Antibody mutations at the N-terminal face of a PTS IIB subunit

A methionine opens the chain of PTS sugar transporter subunit IIB from Holdemania filiformis, offering a flexible, nonpolar side chain at the start of a β-strand. This protein, possibly represented here by a single domain, is the target of an antibody Fv with a heavy chain (HC) and a light chain (LC), each numbered sequentially. All structures and binding changes described here are computational predictions, not observations.

Target sequence: MLKIALVCRFGASTSIFAQRIAEAAGNRKMDVVVDAFPEDKLKSIYKQYDIVLFGPQIQYRLESILKEMPEDFTNYMNIEPQVFGMMDGETALNKALEKIEKA

Starting Fv: VH: EVQLVESGGGLVQPGGSLRLSCAASGFTFSSDSMVWVRQAPGKGLEWVAFISHNGSHKYYADTMKGRFTISRDNSKNTLYLQMNSLRAEDTAVYYCTRSGSLLREPEVWGQGTLVTVSS VL: DIQMTQSPSSLSASVGDRVTITCSASSSVFSVYWYQQKPGKSPKPWIYRSKHLESGVPSRFSGSGSGTDFTLTISSLQPEDFATYYCQHILQQPLTFGQGTKVEIK

Each trial mutates the reference, the best design so far, and is compared with it. Mutations are carried forward only when the variant ranks higher. The starting Fv, which the model cannot place reliably on the target, is the first reference.

The first trial, LC F30V/I90V, is predicted to boost binding and becomes the reference. A defined complex emerges, with LC V30 in CDR-L1 resting against target helix residues L97 and E101, while LC V90 in CDR-L3 makes no lasting contact. Valine may fit beside the helix better than phenylalanine, but the two mutations cannot be credited separately.

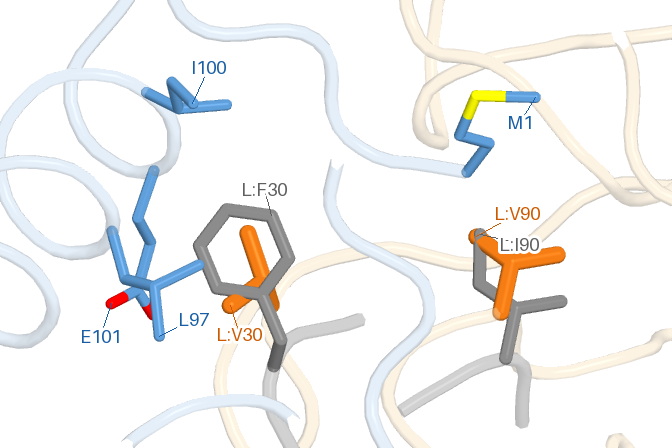
LC F30V/I90V near target M1, L97, I100 and E101, with old side chains gray, new ones orange and target residues blue. Dashes in these pictures mark polar contacts in a single prediction; the discussion ignores those that don't recur across predictions.

HC L102R/LC L91Y ranks far lower. In the reference, HC L102 in CDR-H3 lies against target I100 and hydrogen-bonds through its backbone to target D50, while LC L91 in CDR-L3 meets target M30. The variant has no reliable placement, perhaps because these nonpolar contacts accommodate charge or extra bulk poorly.

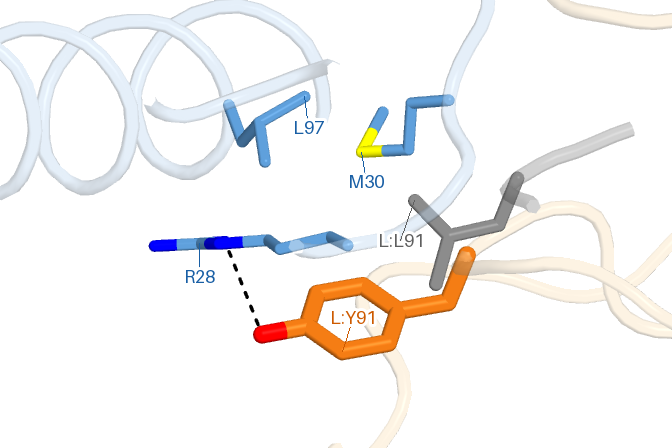
LC L91Y with target R28, M30 and L97.

A large drop in predicted binding also follows HC G100W/LC L91M. HC G100 in CDR-H3 forms a main-chain hydrogen bond with the backbone of target M1, an approach that may leave no room for tryptophan. The complex becomes uncertain, although the methionine replacing leucine beside target M30 could share the blame.

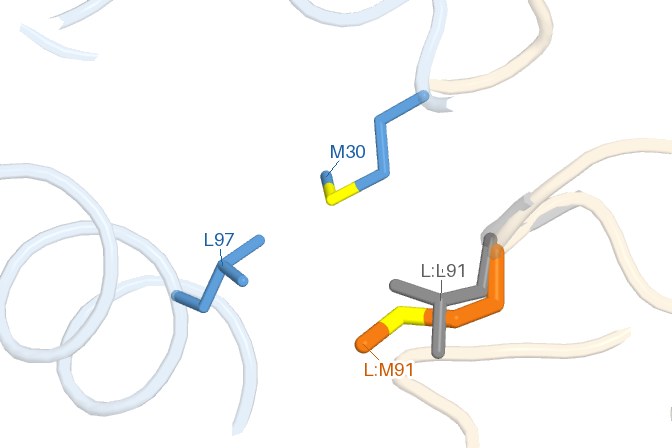
LC L91M, laid onto the reference pose, with target M30 and L97.

HC L103F/LC R49N is predicted to diminish binding sharply. HC L103 in CDR-H3 both leans on target D50 and bonds to it through the backbone, whereas LC R49 in CDR-L2 only grazes target N75, I100 and A103. With no dependable model of the variant, crowding by the ring is plausible but unproven.

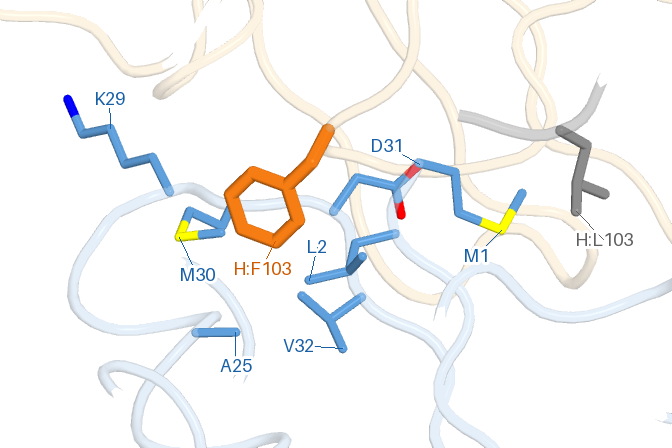
HC L103F, laid onto the reference pose, with target M1, L2 and K29 to V32.

The triple mutation HC D32L/HC Y59W/LC V29T ranks lower and leaves the binding mode unresolved. HC Y59 in CDR-H2 supplies the only substantial contact among these positions, against target K29. HC D32 and LC V29, in the first CDR of each chain, just reach target M1 and E101 respectively. The larger indole may fit the lysine less well.

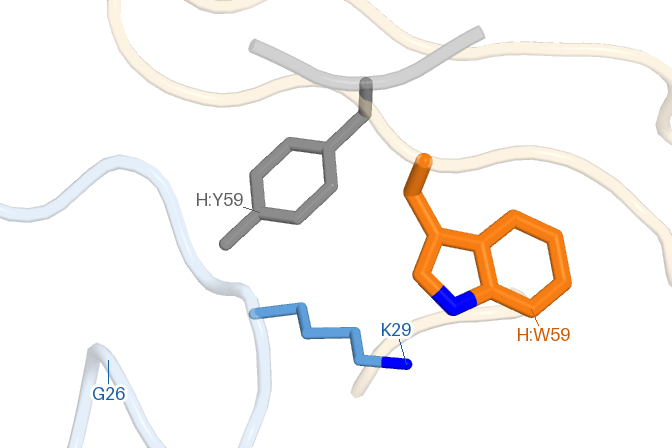
HC Y59W with target G26 and K29.

With HC S52D/HC H53N/LC V29T, predicted binding falls steeply and no clear complex remains. The original residues only skim the target: HC S52 and H53 in CDR-H2 at D31 and V33, and LC V29 at E101. Placing an aspartate near target D31 could cause repulsion, though this trial does not isolate it.

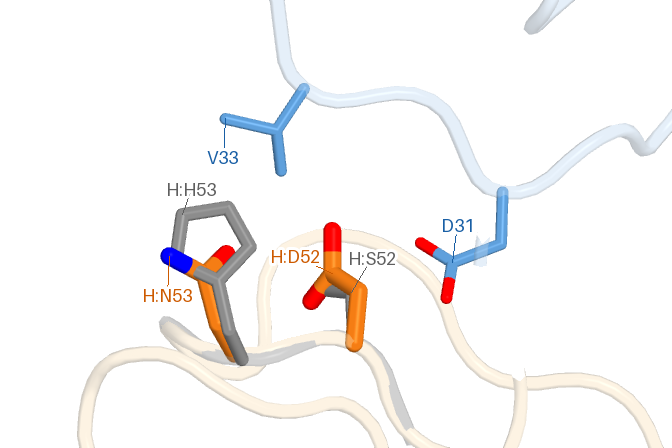
HC S52D/H53N, laid onto the reference pose, with target D31 and V33.

HC L103I alone ranks far lower, and the model can no longer position the Fv with confidence. Isoleucine keeps leucine's size and hydrophobicity but branches closer to the main chain, where it may disturb the backbone bond and packing at target D50. Together with the phenylalanine variant, this suggests that exact shape matters here.

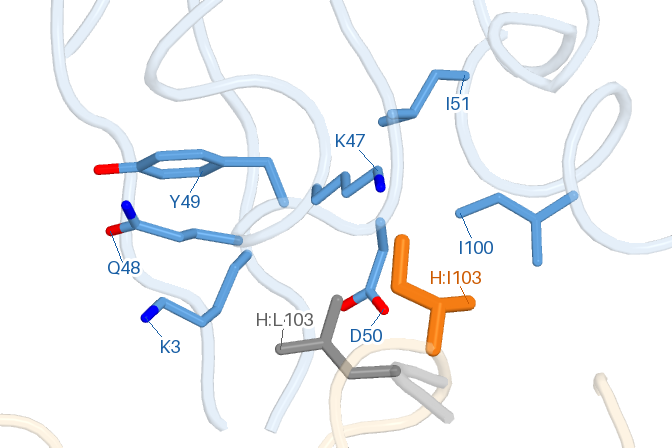
HC L103I, laid onto the reference pose, with target K3, K47 to I51, and I100.

Combining HC F50Y/Y59D/L102R is predicted to diminish binding greatly. The reference residues lie against target D31, K29 and I100 respectively, the first two from CDR-H2. All three replacements are more polar, and the resulting complex is ill-defined. HC L102R has now appeared in two much poorer variants, though never alone.

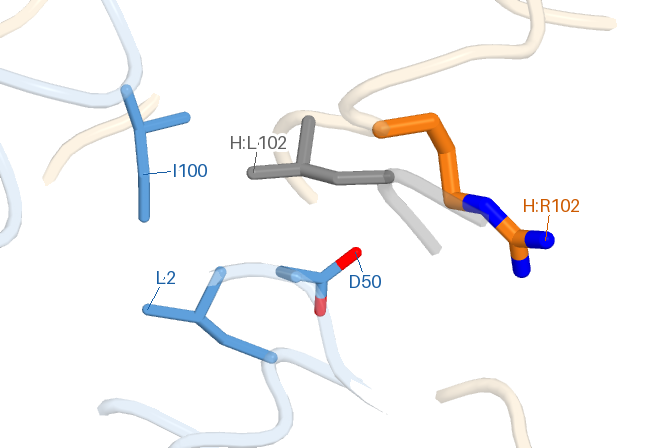
HC L102R with target L2, D50 and I100.

HC D32I/G100N ranks below the reference, again without a trustworthy placement. Both positions face target M1, HC D32 loosely and HC G100 through its backbone bond. As with tryptophan, adding a side chain in place of glycine may obstruct this close approach, but the isoleucine cannot be excluded as the cause.

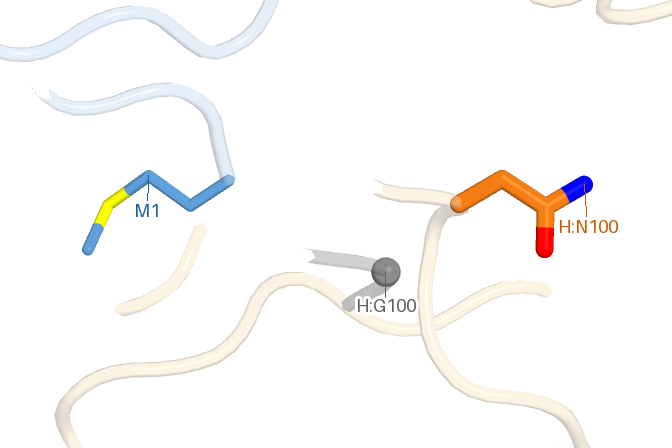
HC G100N with target M1.

The single mutation HC S99Y is predicted to boost binding strongly, giving a new reference. The serine brushes target M1 and D31 and the tyrosine only M1, so direct contact does not explain the gain. Further along CDR-H3, HC L102 gains a backbone bond with target M1, and HC R104 settles against target K47 and bonds to the backbone of target Y49. LC V30 loses contact with target E101. The tyrosine probably acts indirectly, by reseating the loop.

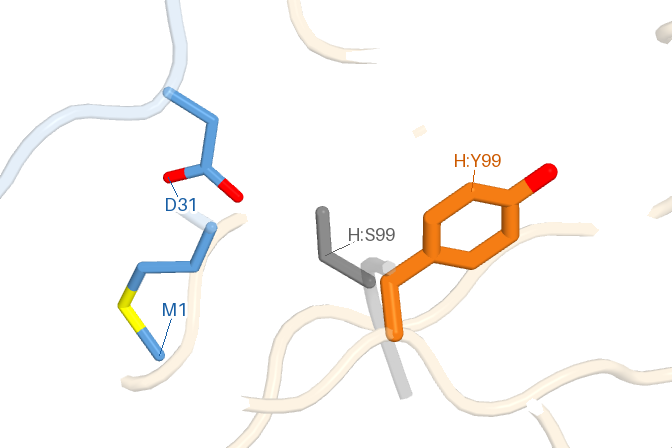
HC S99Y with target M1 and D31.

HC R104Y ranks far lower and has no well-defined complex. Arginine's long aliphatic stem can lie along target K47 while its guanidinium group bonds to the backbone of target Y49. A rigid, neutral tyrosine seems unable to fill both roles.

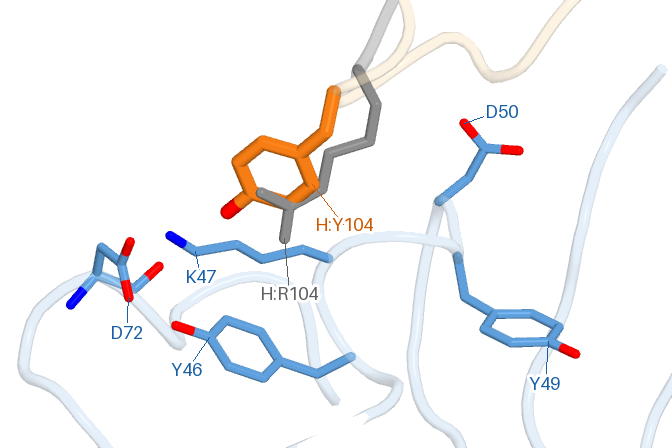
HC R104Y with target Y46, K47, Y49, D50 and D72.

HC Y99N/LC Q93N/LC L95R ranks higher and takes over as the reference. In CDR-L3, LC R95 forms a salt bridge with target D31, where leucine had no persistent contact. LC N93 keeps the main-chain bond with target K29 and trades glutamine's packing for a side-chain bond to that residue's backbone. HC N99 touches target M1 as lightly as tyrosine did, and LC Q92 loses its bond to the backbone of target R28. The new polar pairings are a likely source of the gain, though none is tested alone.

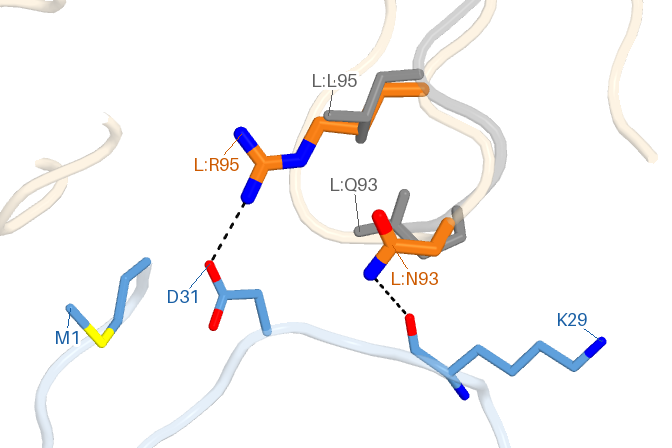
LC Q93N/L95R with target M1, K29 and D31.

The conservative mutation HC D32E is predicted to diminish binding. Either acid makes only glancing contact with target M1, yet HC R104 loses a bond to the backbone of target Y46, and LC L91 loses its packing against target M1. The longer side chain may shift neighbouring loops, consistent with the poorer leucine and isoleucine variants.

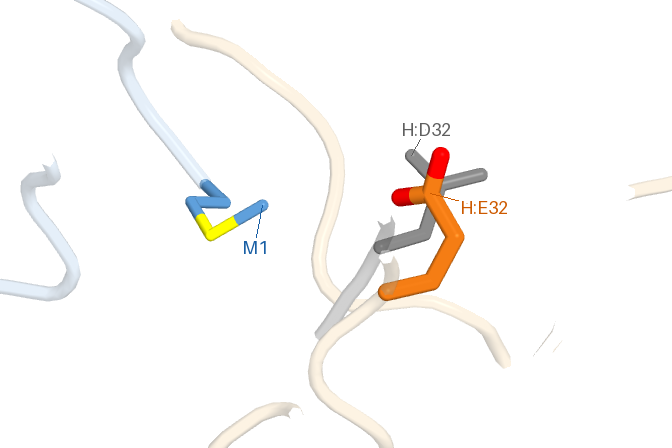
HC D32E with target M1.

Predicted binding drops markedly with HC S101I. This CDR-H3 serine sits against target K3 and hydrogen-bonds to target D50. Isoleucine removes the hydroxyl and adds bulk between charged residues, which may be why the model finds no convincing arrangement.

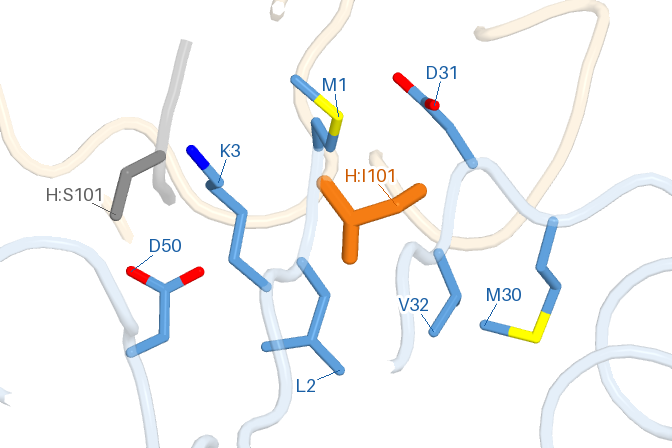
HC S101I, laid onto the reference pose, with target M1 to K3, M30 to V32, and D50.

HC S31E/HC N99K/LC L91F ranks far lower, with the Fv's position left in doubt. HC S31 in CDR-H1 and HC N99 lie at the fringe of target M1, whereas LC L91 now nestles against target M1 and L2 and shares a backbone bond with target D31. Every replacement of this leucine has accompanied a large loss, suggesting a snug fit, but always alongside other mutations.

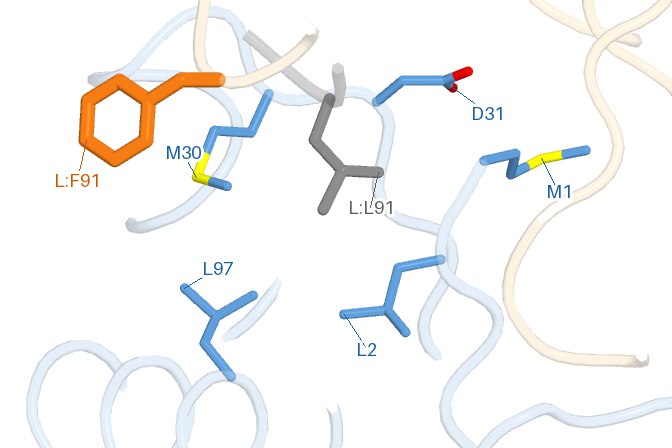
LC L91F, laid onto the reference pose, with target M1, L2, M30, D31 and L97.

HC Y59E is predicted to diminish binding substantially. Despite its complementary charge, glutamate makes only slight contact with target K29, against which the tyrosine rests. Bonds to the target backbone are lost from HC R104 (to Y46), LC R49 (to A103) and LC N93 (to K29), while LC Q92 regains its bond to R28. The tyrosine ring appears to support the lysine in a way that neither acid nor tryptophan reproduces.

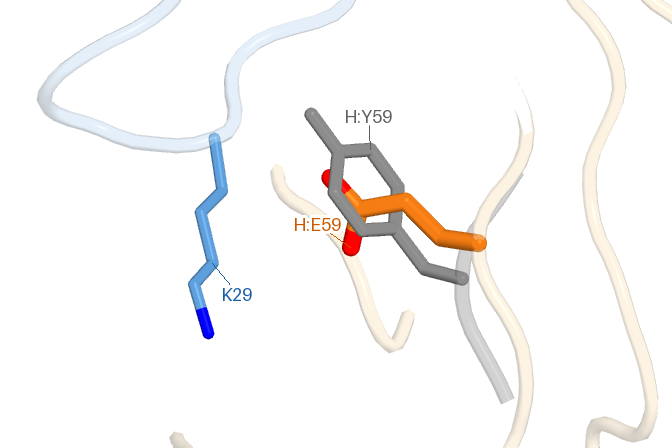
HC Y59E with target K29.

The best design overall carries HC S99N and LC F30V/I90V/Q93N/L95R. It ranks far higher than the starting Fv, and its interface is predicted with confidence.

Final Fv: VH: EVQLVESGGGLVQPGGSLRLSCAASGFTFSSDSMVWVRQAPGKGLEWVAFISHNGSHKYYADTMKGRFTISRDNSKNTLYLQMNSLRAEDTAVYYCTRNGSLLREPEVWGQGTLVTVSS VL: DIQMTQSPSSLSASVGDRVTITCSASSSVVSVYWYQQKPGKSPKPWIYRSKHLESGVPSRFSGSGSGTDFTLTISSLQPEDFATYYCQHVLQNPRTFGQGTKVEIK

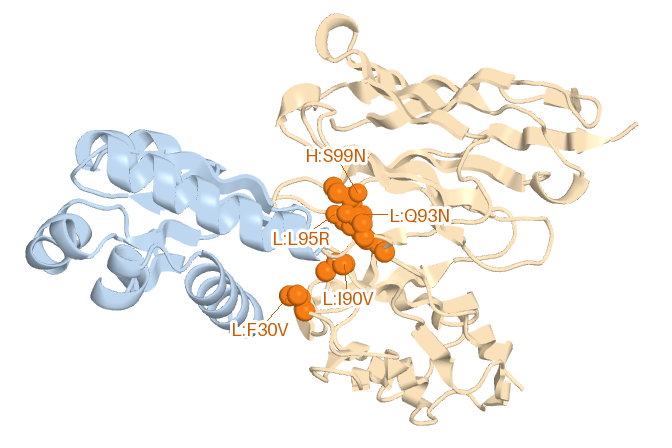
The final complex, with the target pale blue, the Fv pale orange and side chains that differ from the start as orange spheres.

The predictions favor a CDR-H3 that approaches the target's N-terminus closely. HC G100 and L102 bond to the backbone of target M1, a small hydroxyl side chain at HC 101 and the backbones of leucines at HC 102 and 103 engage target D50, and arginine at HC 104 reaches the backbone of target Y46, K47 and Y49. HC 99 seems to act indirectly, with tyrosine and asparagine both present in improved designs.

Around the target's K29 to D31 loop, the predictions favor tyrosine at HC 59 and asparagine at LC 93 for K29, and arginine at LC 95, phenylalanine at HC 50 and serine at HC 33 for D31. Leucine at LC 91 covers target M1 and L2, valine at LC 30 meets target L97, and LC R49 and H52 bond to the backbone of target A103. The clearest changes to avoid are isoleucine at HC 101 or 103, tyrosine at HC 104, and glutamate at HC 59 or 32. Replacing HC G100, HC L102 or LC L91 also looks unfavorable, although that evidence comes only from combined mutations.